A cysteine in a short loop, flanked by more cysteines and sharing the site with histidines and methionines, marked the binding surface of this metal-binding protein from Caulobacteraceae. The binder was a helical miniprotein of 64 residues. All structures and binding outcomes here were computed, and none came from an assay.

Target: MTRFTPVSPMARRTVLLGAAAAATLLAGCAKAADPLAIQVYKTPVCACCGKWIDALASAGLKPRVSVLNDLTSVRATYGVPDALSSCHTARIGGYTIEGHVPPADILRLLRERPKALGLVLPGMPIGSPGMEIAGAPSEPYATLLLLDAKGSTRVFARHG

Starting binder: MNILERLYKNGDITDSMFSEIKYRLEVEQGGDYSAEGIRAVLEKHFTPAAAEVIYERVLEVAAQ

Here is the predicted structure of the unmutated complex.
Amino acid sequence: MTRFTPVSPMARRTVLLGAAAAATLLAGCAKAADPLAIQVYKTPVCACCGKWIDALASAGLKPRVSVLNDLTSVRATYGVPDALSSCHTARIGGYTIEGHVPPADILRLLRERPKALGLVLPGMPIGSPGMEIAGAPSEPYATLLLLDAKGSTRVFARHG
Amino acid sequence: MNILERLYKNGDITDSMFSEIKYRLEVEQGGDYSAEGIRAVLEKHFTPAAAEVIYERVLEVAAQ
Repeated sequence: MTRFTPVSPMARRTVLLGAAAAATLLAGCAKAADPLAIQVYKTPVCACCGKWIDALASAGLKPRVSVLNDLTSVRATYGVPDALSSCHTARIGGYTIEGHVPPADILRLLRERPKALGLVLPGMPIGSPGMEIAGAPSEPYATLLLLDAKGSTRVFARHG
Repeated sequence: MNILERLYKNGDITDSMFSEIKYRLEVEQGGDYSAEGIRAVLEKHFTPAAAEVIYERVLEVAAQ
């Protein structure tokens, strides 16, 4: 991108190419959904928003919570295997987030945009967001990239 | 109050722990809020470290 527009024909063509590229990028950005909006679906027995939702908000994500009697349709639509299910499922940027995934991992996911269904964090590890309890040391854990609806995963981030 | 509610009110477990345990007790344990029902949930759905810490607190509350 040039810092100013010389009067030469070649500099004018360079500016036009830059302008065309910028117009293409702006058109794409103008149609993008809010990249920080995160939709959380939960059941009624999931009685509270939890510290995880607060951690999402504190990191600058914009959580919205919908209460559904049954998450089966949401999980089927977004490819969450039953074995990885919990009392809530979240959606952001075309990805599914299952479990107490750290907000920093979600932000990295949105930045890198790997080919995957989303992120999962099994087992409710002590020290994951919303699982911090007094008198108990945090344990090491990994956020997993969910690759397909059959439950294939690989490590996305290690914590602890 | 049942054991799970006492843990929550005492601050022995977080909102998220309460919600997940309650969910699993209702859908998998037939609404069995005893220490045994809670143990079954912890062993199946929590890491060994988390299950151990939470169940020690279950036993402390149940002994009161």

Each mutant was compared with the parent sequence, meaning the best design up to that point. Swapped residues were always the binder's, and the residues they touched were the target's.

The first mutant swapped Phe18 to Tyr and Glu20 to Ile in helix 2. Phe18 had grazed Ala47, while Glu20 lay against Ser86 and Met124. Predicted binding was greatly diminished. No reliable complex emerged; removing a carboxylate from a partly polar pocket may have hurt, but the swaps were not separated.

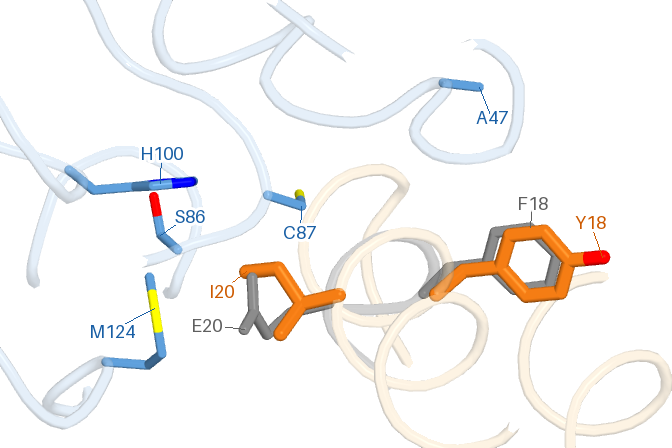
Glu20 to Ile and Phe18 to Tyr near target Ala47, Ser86 and Met124, with old side chains gray, new ones orange and target residues blue. Only one of the repeated predictions is pictured each time, with dashes for its possible hydrogen bonds; the text follows the consensus of the predictions, so the two can differ.

In helix 4, Ala50 to Val came with Arg57 to Tyr. Ala50 had touched Ile126, and Arg57 had hydrogen-bonded to the Ala134 backbone. Computed binding went down against the parent. Val50 still reached only Ile126, Tyr57 lost the hydrogen bond, and packing loosened at Thr14, Phe46 and Val53, suggesting a poorer overall fit.

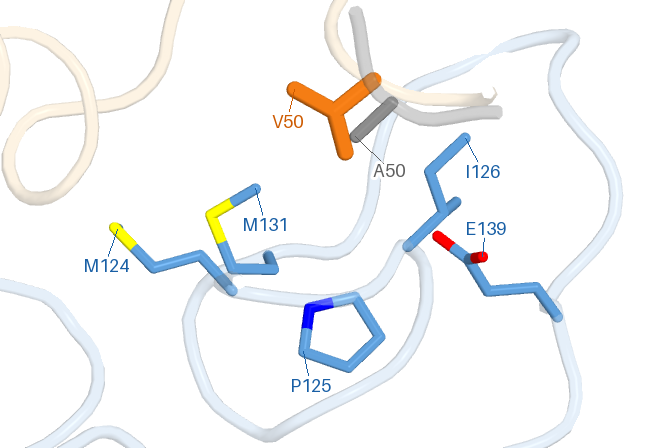
Ala50 to Val beside target Met124, Ile126 and Met131.

Met17 to Leu was paired with Phe46 to Arg. Met17 had rested on Met131 and Ile133, and Phe46, in a loop, on Met124 and Met131. This mutant was predicted to be far less able to bind. Its placement was uncertain; a charge against the methionines was a plausible cause, though Leu17 could have contributed.

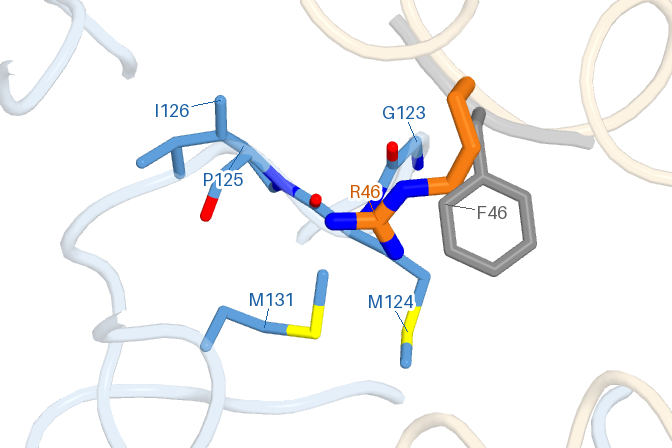
Phe46 to Arg, laid onto the parent's pose, near target Met124 and Met131.

Ala50, the neighbor of target Ile126, was swapped alone to Asp. The modelled strength of binding shrank sharply. The binder found no dependable position, probably because a carboxylate is costly to bury against hydrophobic side chains.

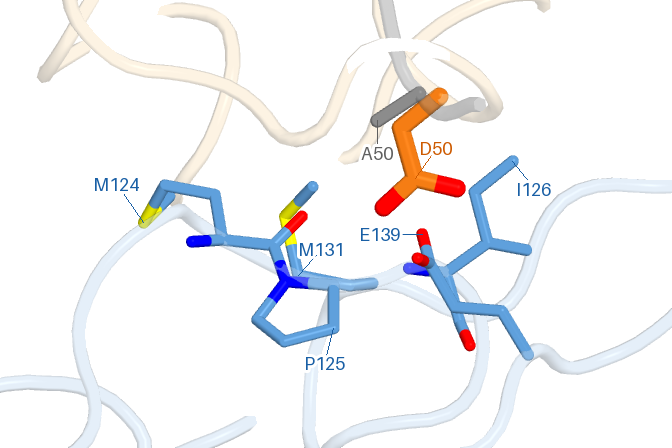
Ala50 to Asp, laid onto the parent's pose, near target Ile126 and Met131.

His45 to Thr and Thr47 to Arg were examined together. His45, in helix 3, had brushed Gly123 and Met124. Thr47, in the following loop, had packed against Gly123, Pro125 and Glu139, hydrogen-bonding backbone to backbone with Gly123 and also to Glu139. Predicted binding was severely diminished. No trustworthy pose remained; arginine may have been too long for threonine's close fit.

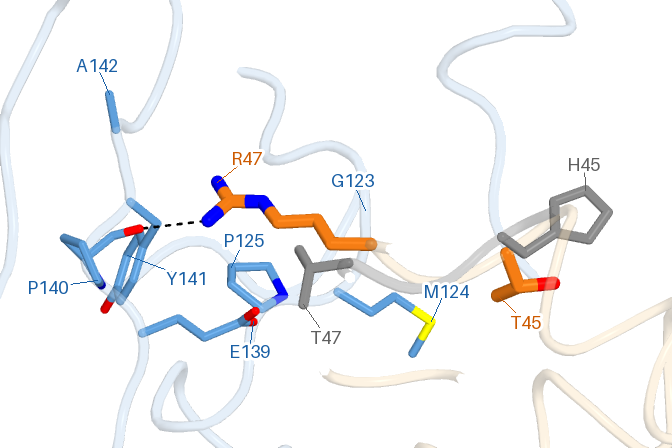
Thr47 to Arg and His45 to Thr near target Gly123, Pro125 and Glu139.

Another mutant changed that same Thr47 to Tyr, along with Val53 to Ile. Val53 had contacted Ile126, Ile133 and Ala136 from helix 4. Computed binding was far down, again without a credible complex. Both bulky replacements pointed to limited room at position 47, although neither was tested alone.

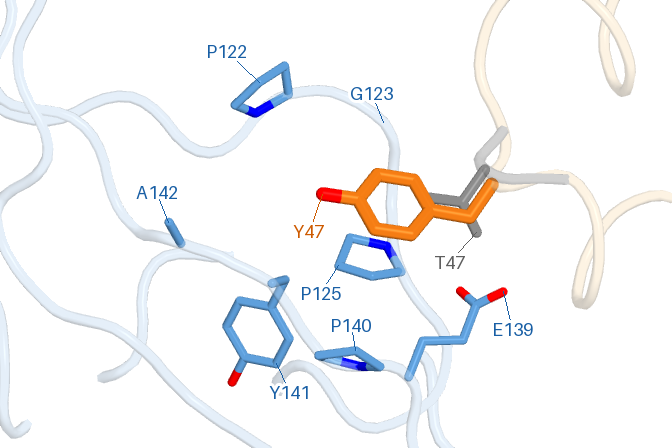
Thr47 to Tyr near target Gly123, Pro125 and Glu139.

Ala49 to Asp altered a helix 4 residue that had scarcely met Ile126 and Glu139. The mutant was predicted to be less able to bind. Asp49 sat close to Glu139, so repulsion between the acids was the likely reason.

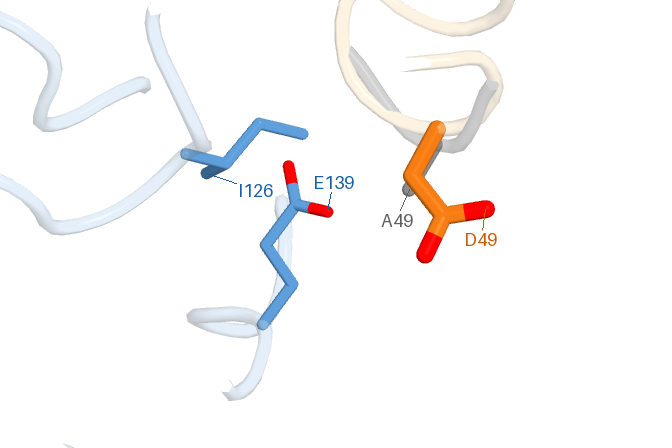
Ala49 to Asp beside target Ile126 and Glu139.

Ser16 to Asp, in helix 2, was combined with Ala50 to Met. Ser16 had touched Gly130, and Ala50 only Ile126. The predicted strength of binding grew, and this mutant became the parent. Asp16 packed among Gly50, Lys51, His100 and Gly130, hydrogen-bonding to His100 and the backbones of Lys51 and Trp52. Met50 spanned Ile126, Met131 and Ile133, while some packing by Phe46 and Val53 was lost. A carboxylate suits the free backbone amides at the start of a helix, and a long nonpolar chain suits a greasy patch, so either swap could have helped.

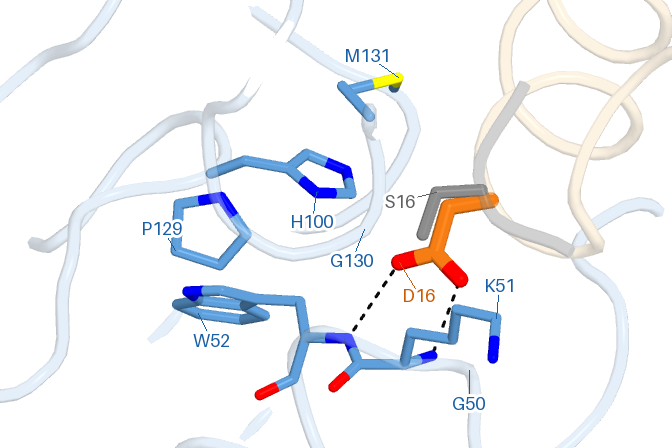
Ser16 to Asp among target Gly50, Lys51, Trp52 and His100.

Met17 to Gln was examined with Glu56 to Arg. Met17 had lain on Met131 and Ile133; Glu56 had no lasting contact. Modelled binding was diminished. Gln17 kept Met131 but lost Ile133, and Arg56 engaged nothing, suggesting that a polar amide suited this patch poorly.

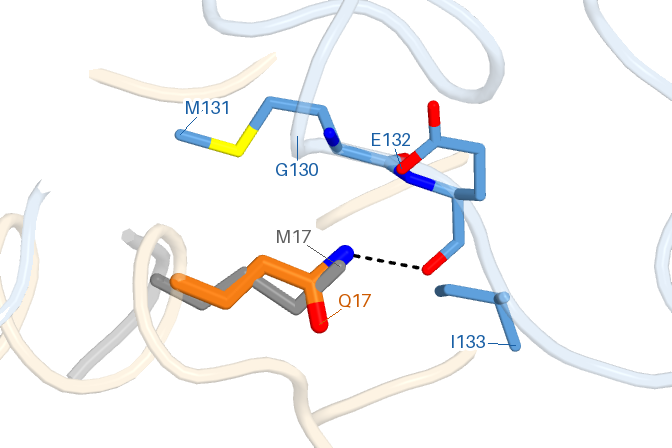
Met17 to Gln near target Met131 and Ile133.

Asp15 to Glu and Glu26 to Ser changed helix 2 residues that had only skimmed Ala47 and Val45, respectively. Computed binding was flat, and the parent was kept. Glu15 gained packing and a hydrogen bond to the Gly50 backbone, while Ser26 lost touch with the target; these peripheral changes apparently mattered little or cancelled.

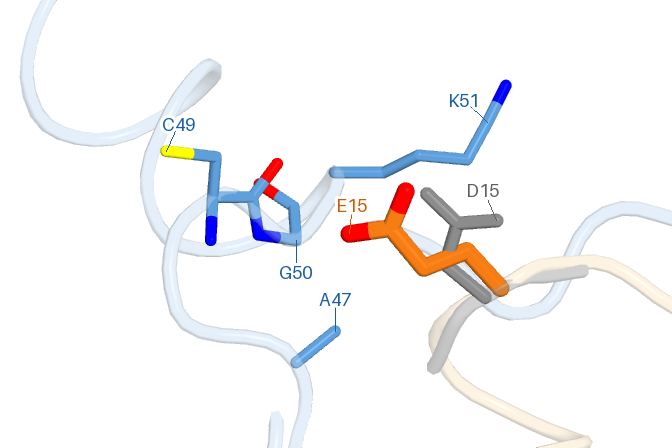
Asp15 to Glu near target Ala47 and Gly50.

Val27 to Arg replaced a helix 2 residue with no persistent target contact. The mutant was predicted to be about as able to bind and was not adopted. Arg27 formed a salt bridge with Asp82 but approached Arg75, so attraction and repulsion may have balanced.

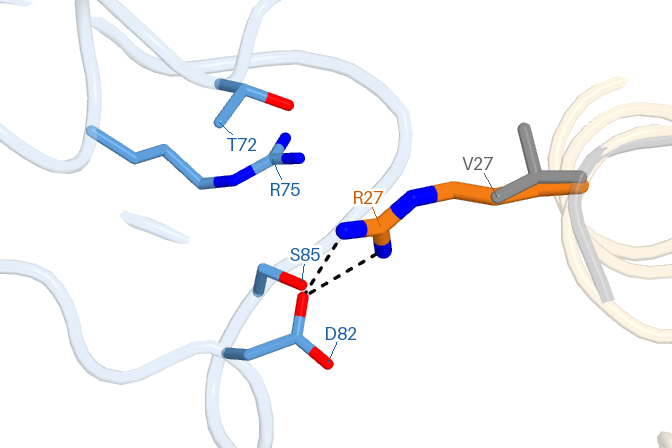
Val27 to Arg near target Arg75 and Asp82.

Glu26 to Lys accompanied Met50 to Pro. Glu26 had grazed Val45, and Met50 had covered Ile126, Met131 and Ile133. The computed strength of binding shrank greatly. Lys26 made no steady contact and Pro50 retained only Ile126. Thr47 lost packing on Pro125 and Glu139, and Asp16 lost its bond to His100. Proline probably left the patch underfilled and may have disturbed helix 4.

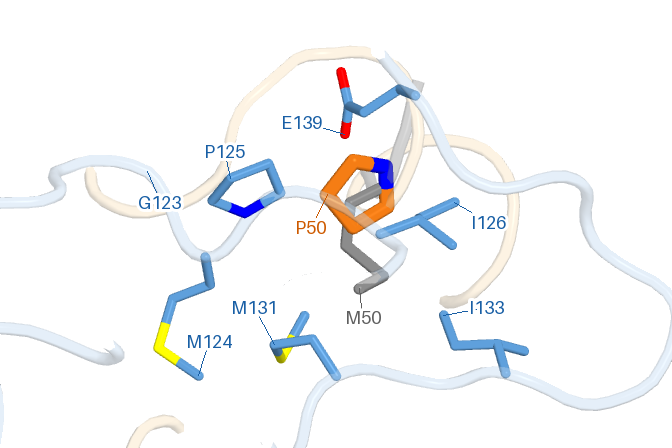
Met50 to Pro near target Ile126, Met131 and Ile133.

Arg24 to Lys was examined with Met50 to Leu. Arg24, in helix 2, had hydrogen-bonded to the backbone and side chain of Ser85, and Met50 occupied the Ile126 patch. Predicted binding was essentially unaffected, so the parent stayed. Lys24 preserved those bonds, and Leu50 kept methionine's partners while adding Met124, consistent with both swaps being conservative.

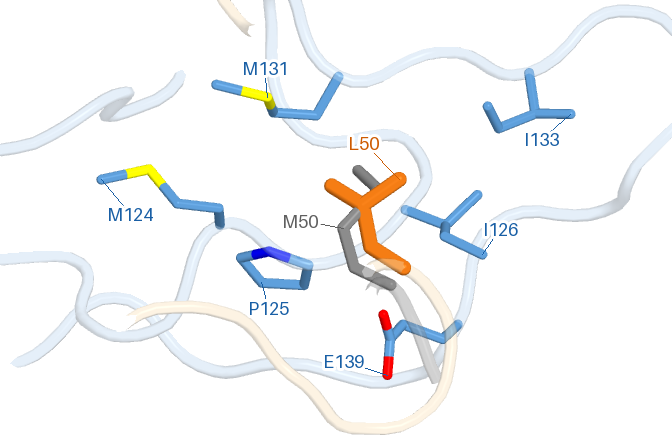
Met50 to Leu among target Met124, Ile126, Met131 and Ile133.

Arg24, the partner of target Ser85, was then swapped alone to Phe. Computed binding went up, making this the parent sequence. Phe24 gave up the hydrogen bonds and packed against Ser86; elsewhere, Asp15 met Cys48 and Ser19 lost its bond to Ala47. Covering surface with a ring may have been worth more than exposed hydrogen bonds, which compete with water.

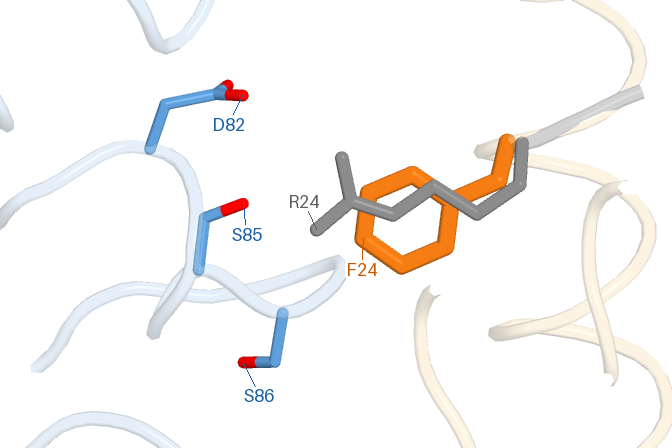
Arg24 to Phe near target Ser85 and Ser86.

Val27, still without a steady contact, was swapped to Arg on this parent. The mutant was predicted to be about equally able to bind and was set aside. Once more Arg27 paired with Asp82 near Arg75, apparently for no net benefit.

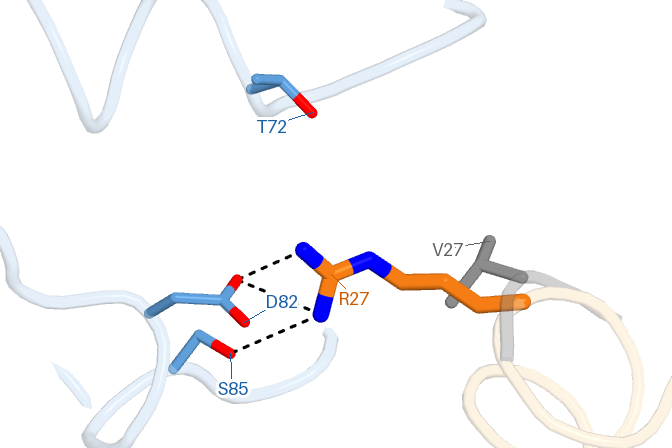
Val27 to Arg near target Asp82 and Ser85.

Met17 to Ile came with Lys22 to Ser. Met17 had contacted Met131 and Ile133, and Lys22, also in helix 2, had leaned on Val45. The modelled strength of binding grew, and both swaps were carried forward. Ile17 kept the same partners, while Ser22 hardly reached Val45. The contacts did not explain the gain, though isoleucine has less flexibility to lose on binding.

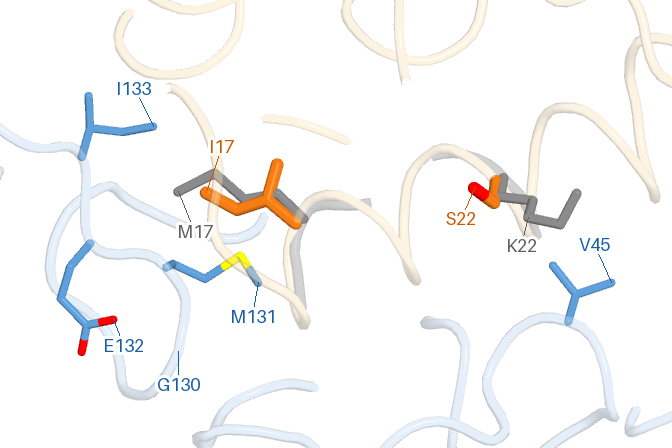
Met17 to Ile and Lys22 to Ser near target Val45, Met131 and Ile133.

Phe46 to Leu was examined next, where the ring now touched only Met124. Predicted binding was about unchanged, and Phe46 was retained. Leu46 also packed on Met124, suggesting that a nonpolar side chain sufficed without aromaticity.

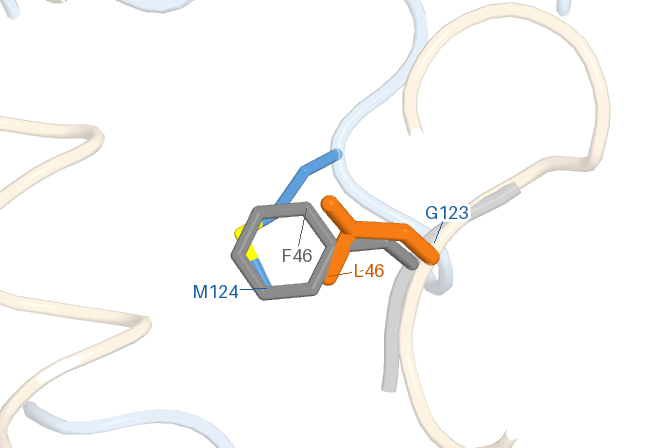
Phe46 to Leu beside target Gly123 and Met124.

Ile17 to Met was paired with Val27 to Arg. Ile17 had sat on Met131 and Ile133, with Val27 clear of the target. Computed binding went down. Met17 added Glu132 to its contacts, Arg27 again lay between Asp82 and Arg75, and binder Glu28 came near the like-charged Asp82. Since Arg27 had been neutral on earlier parents, the loss hinted at a preference for Ile17, without proving it.

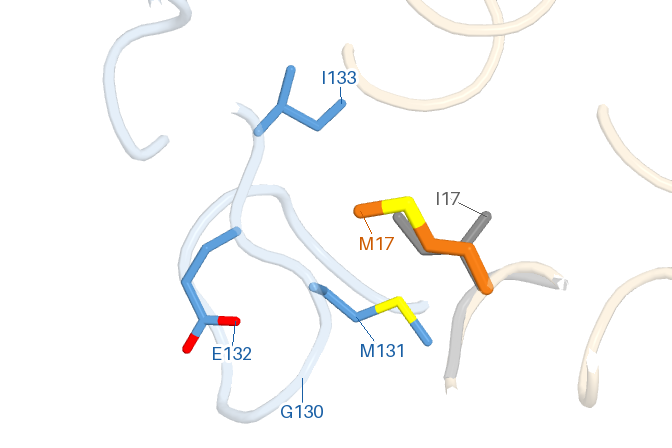
Ile17 to Met near target Met131, Glu132 and Ile133.

Asp16 to Arg reversed the charge of the residue bonded to His100 and the Lys51 and Trp52 backbones. The mutant was predicted to be much less able to bind. Arg16 still bonded to His100 and packed against Trp52 and Gly130, but both backbone bonds vanished, and new contacts elsewhere did not compensate. Arginine probably could not replace aspartate as an acceptor for those amides.

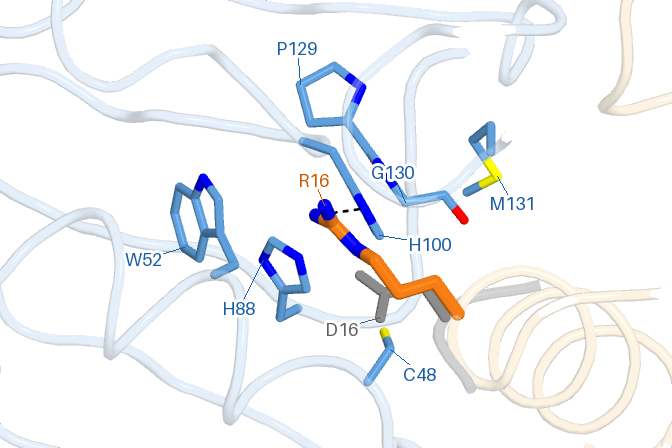
Asp16 to Arg near target Trp52, His100 and Gly130.

The best design overall carried Ser16 to Asp, Met17 to Ile, Lys22 to Ser, Arg24 to Phe and Ala50 to Met. It was predicted to bind far better than the start, with a confidently modelled interface.

Final binder: MNILERLYKNGDITDDIFSEISYFLEVEQGGDYSAEGIRAVLEKHFTPAMAEVIYERVLEVAAQ

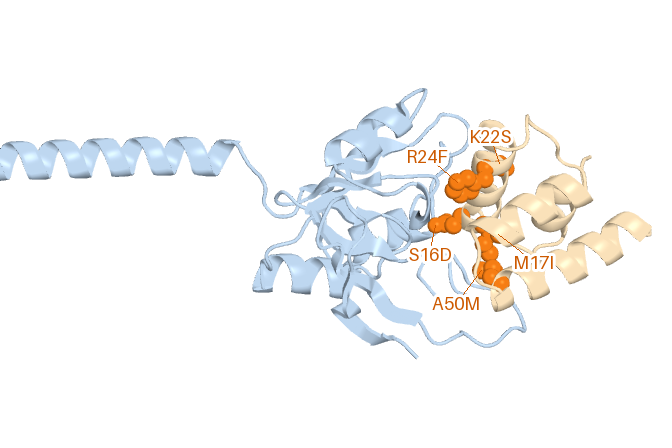
The final complex, with the target pale blue, the binder pale orange and side chains that differ from the start as orange spheres.

The predictions favored a binder that combined polar anchors with hydrophobic cover. Binder Asp16 supplied a short acceptor for the target's Lys51 and Trp52 backbones and His100. Glu20, bonded to Cys87 and His100 in the final model, and compact Thr47, bonded to Gly123 and Glu139, appeared worth keeping, though both were changed only in paired swaps. The target's Met124, Ile126, Met131 and Ile133 patch favored nonpolar partners: Ile at binder position 17, Met or Leu at 50, and Phe or Leu at 46. Phe24 was preferred over Arg beside target Ser86, next to the unvaried Tyr23. The predictions argued against charge or proline facing the hydrophobic patch, bulk at 47, an acid at 49 beside target Glu139, and arginine at 16.